# A helical minibinder against an Intestinibacter tail assembly chaperone

The site on this Intestinibacter tail assembly chaperone poses a mixed chemical problem. Nonpolar side chains lie beside acidic ones, across helices and loops, so a binder has to cover greasy surface while accommodating charged groups that prefer water.

Target sequence: MTGKTLNINGKEYTLKFTINTMCAMEGAGIDVMNLDAIYFNMPIIRKFFYYALKSTNVKMTENKAGELMDQYIGEGHDISDILDVIMETLAESLGSKENIETDEDADEGK

Starting binder, 63 residues: MSEVVESVTIEEIERRLGRLFAEYFRARAEYTETGSEEAKEVAKRLKRELKSLLRVQFKMEAS

This is the structural model for those sequences.
């Protein structure tokens, strides 16, 4: 039940998907049990990030989640780092015991 | 200009991301359920592809 943490603008945020959060995602049209049907665009990525944050911060909004994404990228990360933490957070919430790390993190040049 | 095999649309990228995302979680579930190292390696490959493809999408939308 640990969730994943990010440090954004000097504050620590914990990401987690709970059953209540996944039900809320389904009510908003995001079926985490049928991901094949999702157009995976920037609004959807923001929604995943938002729901992960909302699980530990009930006052979170989609606009605030987007602002946090902008701040994280502005601190030298890229959008794929946000997706990475979303994927690992969701996998942990679905019962996975360990992260899947790739050796690709340093292999971006070519 | 030929019909667009190389010209990847944002919509195609969005669909491929969705399929890769779903396949990643199926591979993760198999790894969790069975302990298969092959499923773990599939999940690693899929995550790498997802991150690379998302960077492409992000550059296209940011330009």
């Amino acid at each position: 039940m640990t969730g994943k943490t990010l440090n954004i603008n000097g504050k620590e945020y914990t990401l987690k998907f709970t059953i209540n959060t996944m039900c809320a995602m389904e009510g908003a049209g995001i079926d985490v049990m049928n991901l094949d049907a999702i157009y995976f665009n920037m609004p959807i990525i923001r929604k995943f990030f938002y729901y992960a944050l909302k699980s530990t911060n009930v006052k979170m909004t989609e606009n605030k989640a987007g602002e946090l994404m902008d701040q994280y990228i502005g601190e030298g990360h890229d959008i794929s780092d946000i997706l990475d933490v979303i994927m690992e957070t969701l996998a942990e919430s679905l019962g996975s015991k360990e992260n899947i790390e790739t050796d690709e993190d340093a292999d971006e040049g070519k | 200009m030929s019909e667009v095999v190389e010209s990847v649309t944002i919509e195609e990228i969005e669909r491929r991301l969705g399929r890769l995302f779903a396949e990643y979680f199926r591979a993760r579930a198999e790894y969790t359920e069975t302990g298969s190292e092959e499923a773990k390696e599939v999940a690693k490959r899929l995550k790498r592809e997802l991150k690379s493809l998302l960077r492409v999408q992000f550059k296209m939308e940011a330009s």

The structures and binding effects described here are computed, not measured. Each mutant is made from the running best, initially the starting binder. Residues belong to the binder unless assigned to the target.

## The nonpolar patch and its acidic border

The first mutant has arginine in place of Tyr24, which touches target Met87 and hydrogen-bonds to target Glu88, and glutamate in place of Lys40, which pairs with target Glu98 and touches target Ile100. In a word, the prediction is worse. Arg24 forms a salt bridge with target Asp84, but Glu40 finds no steady partner, and the binder shifts. Reversing a charge near an acidic loop may contribute, though neither change is isolated.

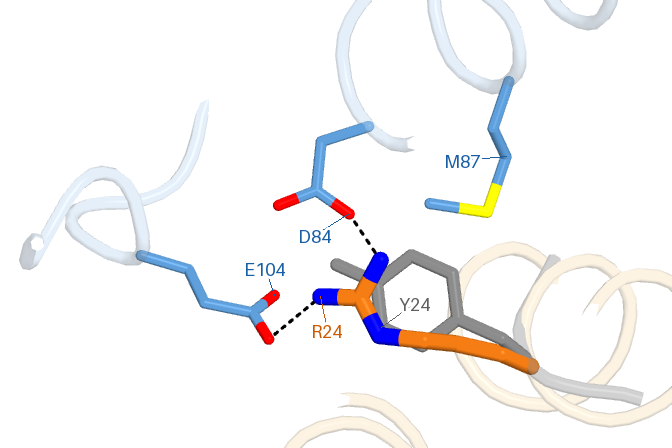
Arginine (orange) in place of Tyr24 (gray), with target Asp84, Met87 and Glu104 (blue) and the old binder laid onto the new pose. Dashes in these pictures mark polar contacts in a single prediction; a bond that most other predictions lack is treated as absent in the text.

Next come alanine in place of Thr32, which grazes target Gly95 and Ser96, and tyrosine in place of Phe58, which rests against target Met42 and Ile79. This form is predicted to grip the target about as tightly. Ala32 meets target Ser96, and Tyr58 adds target Ile73 to the ring's contacts, suggesting that the packing is largely preserved.

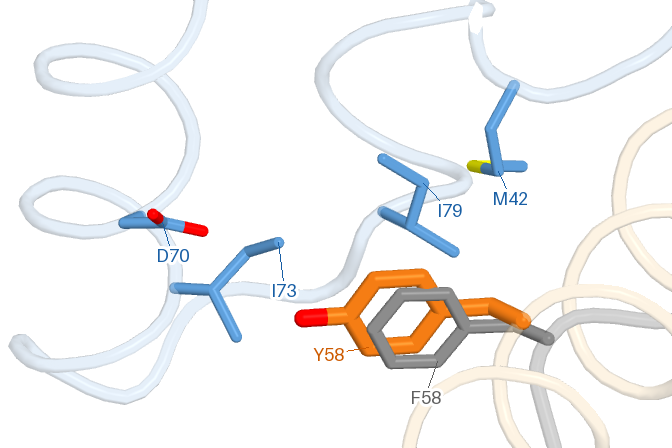
Tyrosine in place of Phe58, with target Met42, Ile73 and Ile79.

Methionine in place of Phe25 removes a ring lying against target Leu35, Met87, Leu90 and Ala91. The change neither helps nor hurts computed binding. Methionine keeps these partners except target Met87, so a flexible nonpolar chain appears sufficient here.

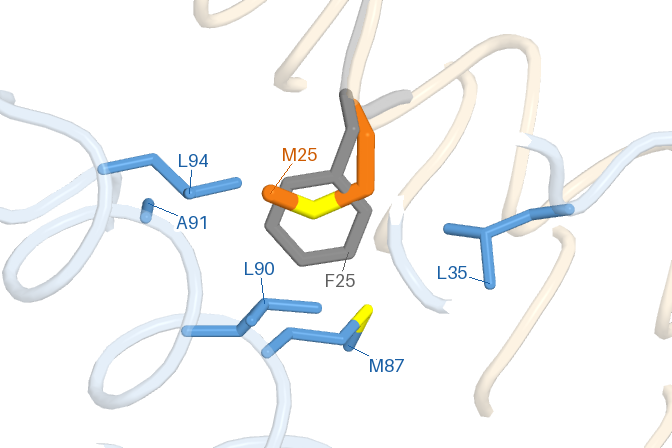
Methionine in place of Phe25, with target Leu35, Met87, Leu90 and Ala91.

Aspartate in place of Lys47 alters a residue that forms salt bridges with target Asp84 and Glu88 and hydrogen-bonds to the backbone of target Ile100. The mutant is expected to be less able to bind. Those bonds vanish, and the new carboxylate sits near target Asp84, which probably repels it.

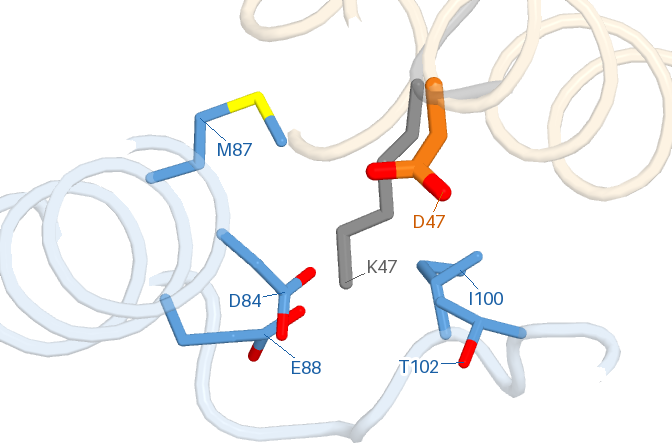
Aspartate in place of Lys47, with target Asp84, Glu88 and Ile100.

## The target's loops

Still on the starting binder, serine in place of Glu14 accompanies tyrosine in place of Phe58. Glu14 lies along target Tyr39, Phe40 and Asn41, while Phe58 touches target Met42 and Ile79. Set against the running best, predicted binding is superior, and both changes are carried forward. Ser14 retains a backbone-to-backbone hydrogen bond with target Phe40 and adds another bond to that backbone, which may steady the loop. Tyr58's earlier neutral pairing points toward serine, although serine is not tested alone.

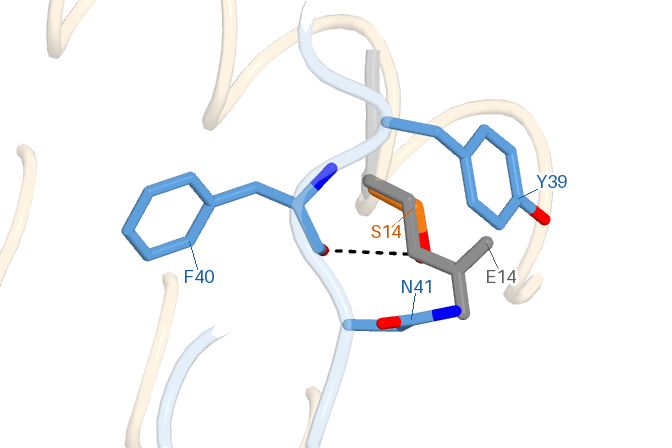
Serine in place of Glu14, with target Tyr39, Phe40 and Asn41.

Phenylalanine in place of Leu17, a neighbor of target Phe40, comes with leucine in place of Arg28, which pairs with target Glu88 and hydrogen-bonds to target Ser96 and the backbone of target Glu98. The computed verdict is worse. Phe17 additionally reaches target Ile45 and Leu83, while Leu28 touches target Ser96 and Ile100 without polar bonds. The lost network plausibly outweighs the added packing.

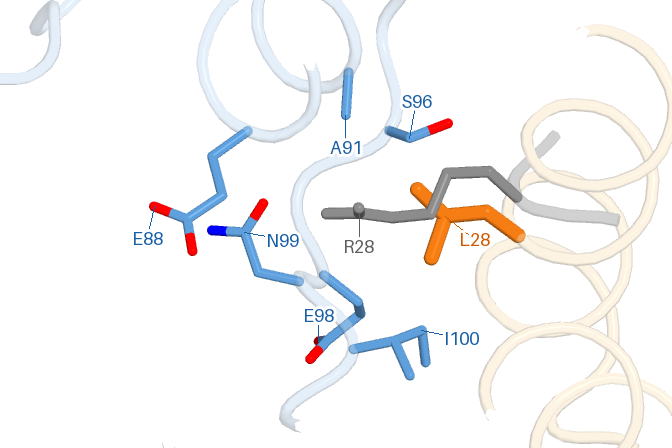
Leucine in place of Arg28, with target Glu88, Ser96, Glu98 and Ile100.

Histidine in place of Arg55 shortens a side chain that forms salt bridges with target Asp78 and Glu104 and hydrogen-bonds to target Ser80. This form is predicted to grip far less tightly. Only a hydrogen bond to target Asp78 is left at this position, suggesting that arginine's charge and reach matter.

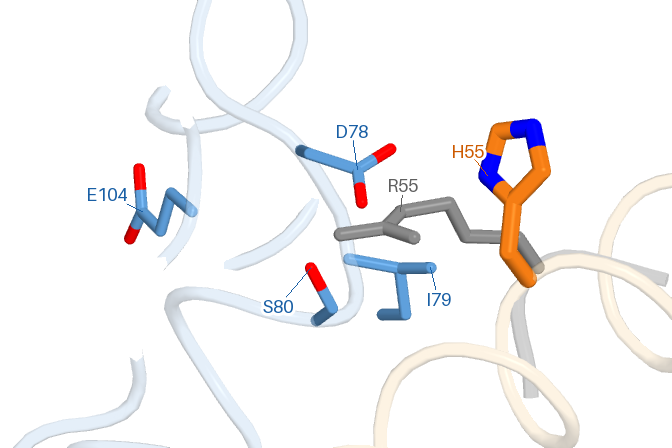
Histidine in place of Arg55, with target Asp78, Ser80 and Glu104.

Lysine in place of Arg48 exchanges one positive residue for another beside target Thr102. Modelled binding is neither helped nor hurt. Lysine trades that contact for a salt bridge with target Asp103, apparently an even exchange, and the running best keeps arginine.

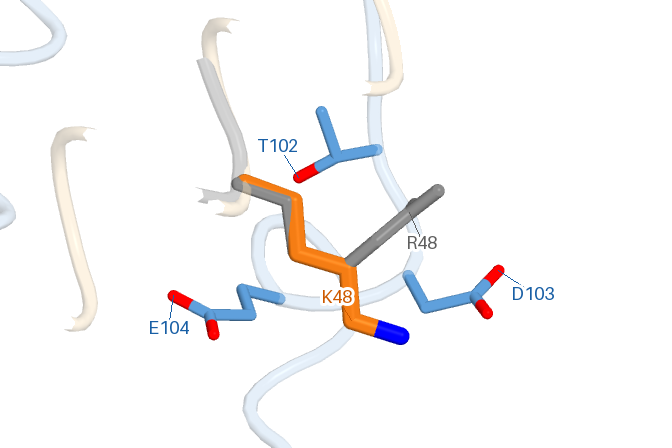
Lysine in place of Arg48, with target Thr102, Asp103 and Glu104.

## The nonpolar center and its surroundings

Methionine in place of Phe21 removes a ring set among target Leu35, Phe40, Phe48, Met87 and Leu90. The change is expected to leave the binder better able to bind, and it is kept. Met21 touches only target Leu35, Phe40 and Met87, while Ser14 gains contact with target Phe40 and Asn41. Flexibility may let the helix settle against that loop, though the contacts alone do not explain the gain.

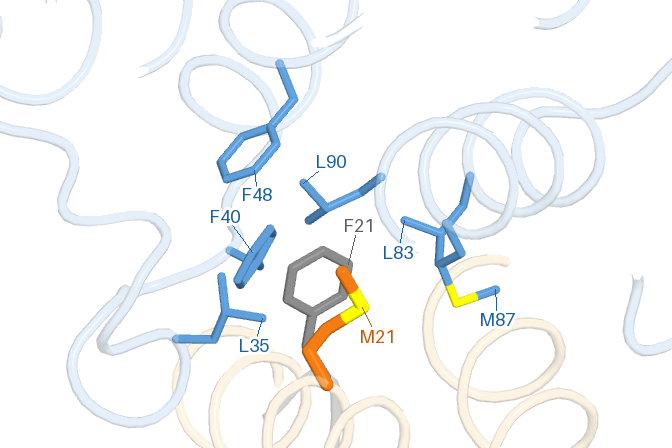
Methionine in place of Phe21, with target Leu35, Phe40, Phe48, Met87 and Leu90.

The next mutant has tyrosine in place of both Leu17, which touches target Phe40, and Lys44, which touches target Ile100. Its predicted binding is far inferior to that of the running best. Tyr17 adds target Leu83, but Tyr44 has no steady partner, and the binder's first helix loses some contact with target Leu35, Tyr39 and Asn41. A hydroxyl in nonpolar surroundings or the lost positive charge could be responsible.

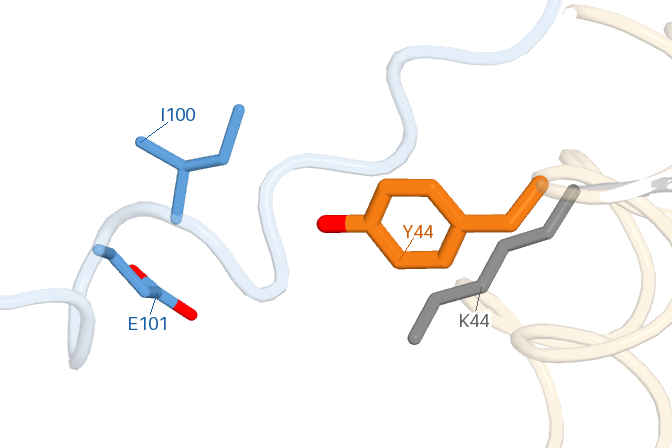
Tyrosine in place of Lys44, with target Ile100 and Glu101.

Leucine in place of Thr32, now hydrogen-bonded to target Ser96, joins methionine in place of Leu54, which contacts target Ile45, Ile79 and Leu83. In short, the prediction is worse. Leu32 only brushes target Ser96, Met54 adds target Ser80, and Lys40 loses its salt bridge with target Glu98. The cost may come from lost polar bonds or from accommodating a longer chain.

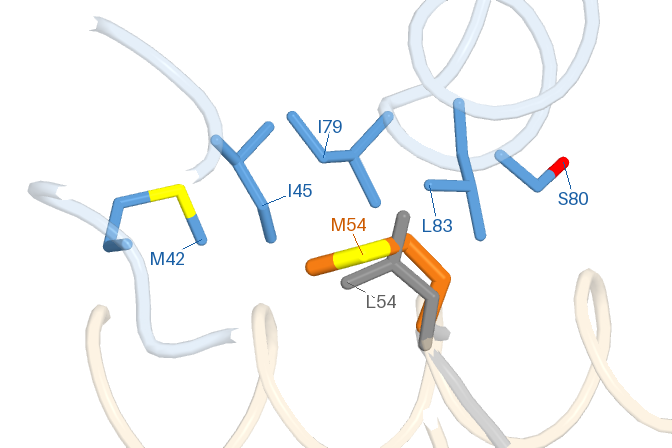
Methionine in place of Leu54, with target Ile45, Ile79, Ser80 and Leu83.

Isoleucine in place of Met21, amid target Leu35, Phe40 and Met87, comes with asparagine in place of Lys51, which forms salt bridges with target Asp84 and Asp105. Together they badly hurt predicted binding. The binder cannot be placed reliably, so its new contacts are unknown. Branching near the backbone and loss of charge are both possible causes.

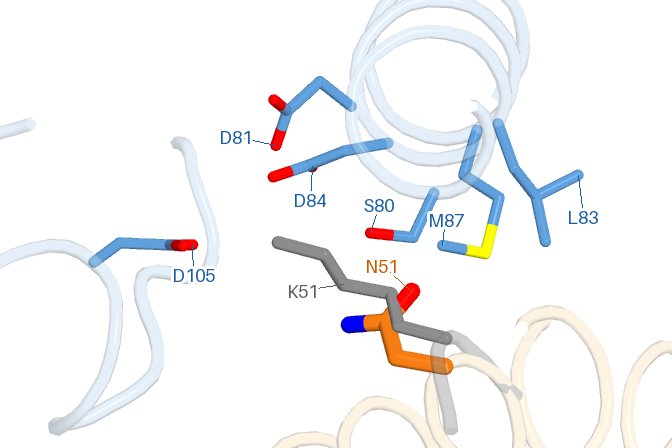
Asparagine in place of Lys51, with target Ser80, Asp84 and Asp105 and the mutant laid onto the earlier design's pose.

Glycine in place of Ala22, which contacts target Leu35 and Asp36, is paired with leucine in place of Glu61, which scarcely reaches target Met42. The mutant is expected to bind better and becomes the running best. Gly22 makes little contact, Leu61 rests against target Met42, and Arg26 regains a salt bridge with target Asp36. Either nonpolar cover from leucine or room freed by glycine could account for this.

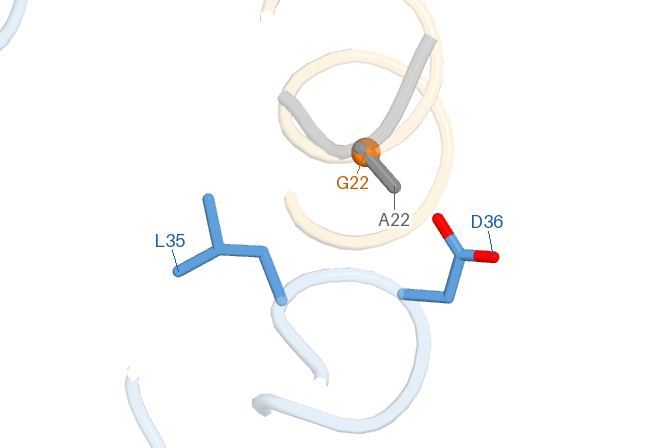
Glycine in place of Ala22, with target Leu35 and Asp36.

## The flanks of the interface

Glutamine in place of Arg55, which bonds to target Asp78 and Ser80, accompanies lysine in place of Gln57, which hydrogen-bonds to the backbone of target Phe40. The modelled grip is far weaker. Both new residues hydrogen-bond to the same partners, but the salt bridge with target Asp78 is gone. As with histidine, lost charge at position 55 is the likely cause, although Lys57 may contribute.

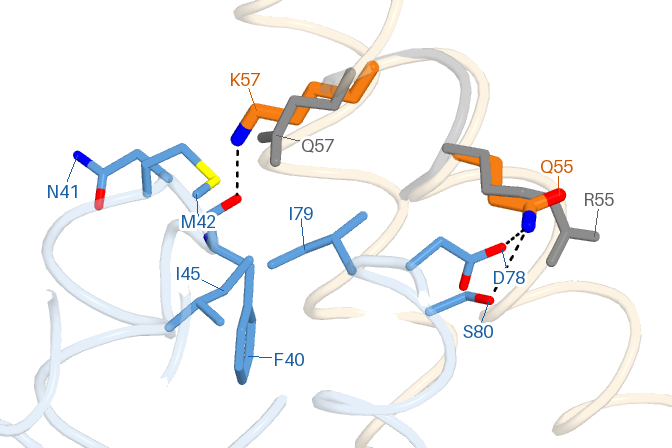
Glutamine in place of Arg55 and lysine in place of Gln57, with target Phe40, Asp78 and Ser80.

Phenylalanine in place of Leu17, beside target Phe40, returns with valine in place of Leu54, which contacts target Ile45, Ile79 and Leu83. Predicted binding is essentially indistinguishable from that of the running best, which stays. Phe17 gains target Ile45 and Leu83 as Val54 exchanges target Ile45 for target Ser80, so the larger residue may compensate for the smaller.

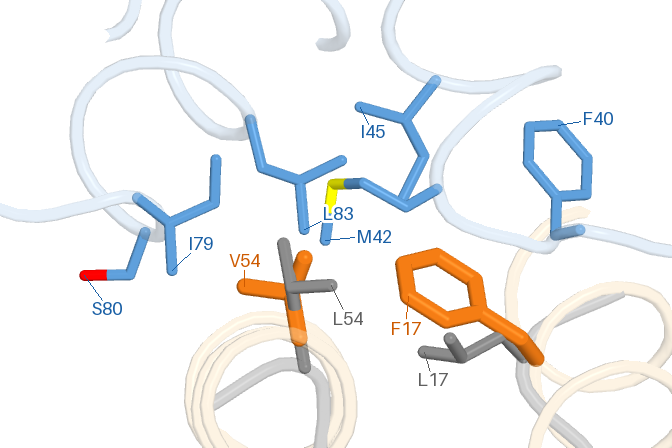
Valine in place of Leu54 and phenylalanine in place of Leu17, with target Phe40, Ile45, Ile79 and Leu83.

Isoleucine in place of Arg15, which touches target Tyr39, joins arginine in place of Tyr31, which hydrogen-bonds to target Glu98 and touches target Ile100. The computed result, in a word, is worse. Ile15 keeps its neighbor, and Arg31 pairs with target Glu98 but leaves target Ile100. Tyr24 and Arg28 each lose hydrogen bonding, suggesting a disturbance that the new salt bridge does not repay.

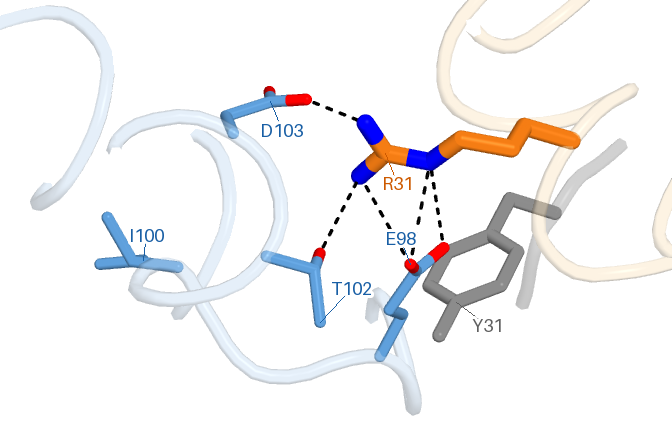
Arginine in place of Tyr31, with target Glu98 and Ile100.

Glycine in place of Tyr58 deletes the ring covering target Met42 and Ile79. The mutant is expected to be far less able to bind. Gly58 has no steady contact, and Leu54 parts from target Ile45. Lost packing probably explains this, perhaps compounded by glycine loosening the helix.

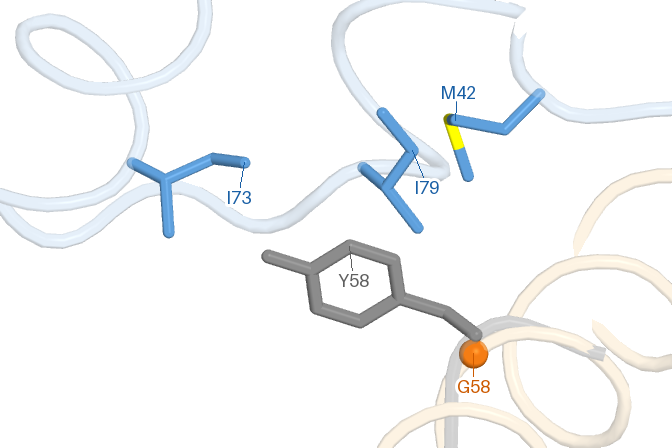
Glycine in place of Tyr58, with target Met42, Ile73 and Ile79.

## The interface as a whole

The overall best has serine in place of Glu14, methionine in place of Phe21, glycine in place of Ala22, tyrosine in place of Phe58 and leucine in place of Glu61. It is predicted to bind far better than the starting binder, with a confidently modelled interface.

Final sequence: MSEVVESVTIEEISRRLGRLMGEYFRARAEYTETGSEEAKEVAKRLKRELKSLLRVQYKMLAS

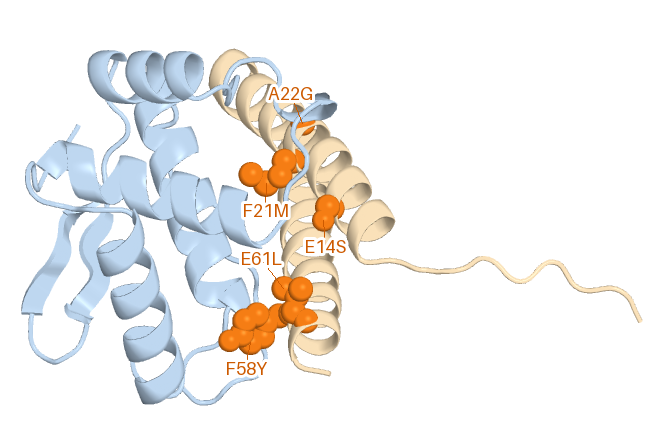
The final complex, with the target pale blue, the binder pale orange and side chains that differ from the start as orange spheres.

The predictions favor a nonpolar binding face bordered by positive charge. Methionine suits position 21, phenylalanine or methionine serves at 25, and an aromatic ring at 58 covers target Met42 and Ile79. Long, positive side chains are favored at 47, facing target Asp84 and Glu88, and at 55, facing target Asp78. Paired changes give more tentative support to Ser14 beside the backbone of target Phe40, to Gly22 with Leu61, and to retaining Arg28, Tyr31 and Lys51.

The predictions disfavor an acid at 47, loss of charge at 55 and removal of the side chain at 58. They also give no support to gaining nonpolar contact at the expense of the polar bonds along the target's acidic border.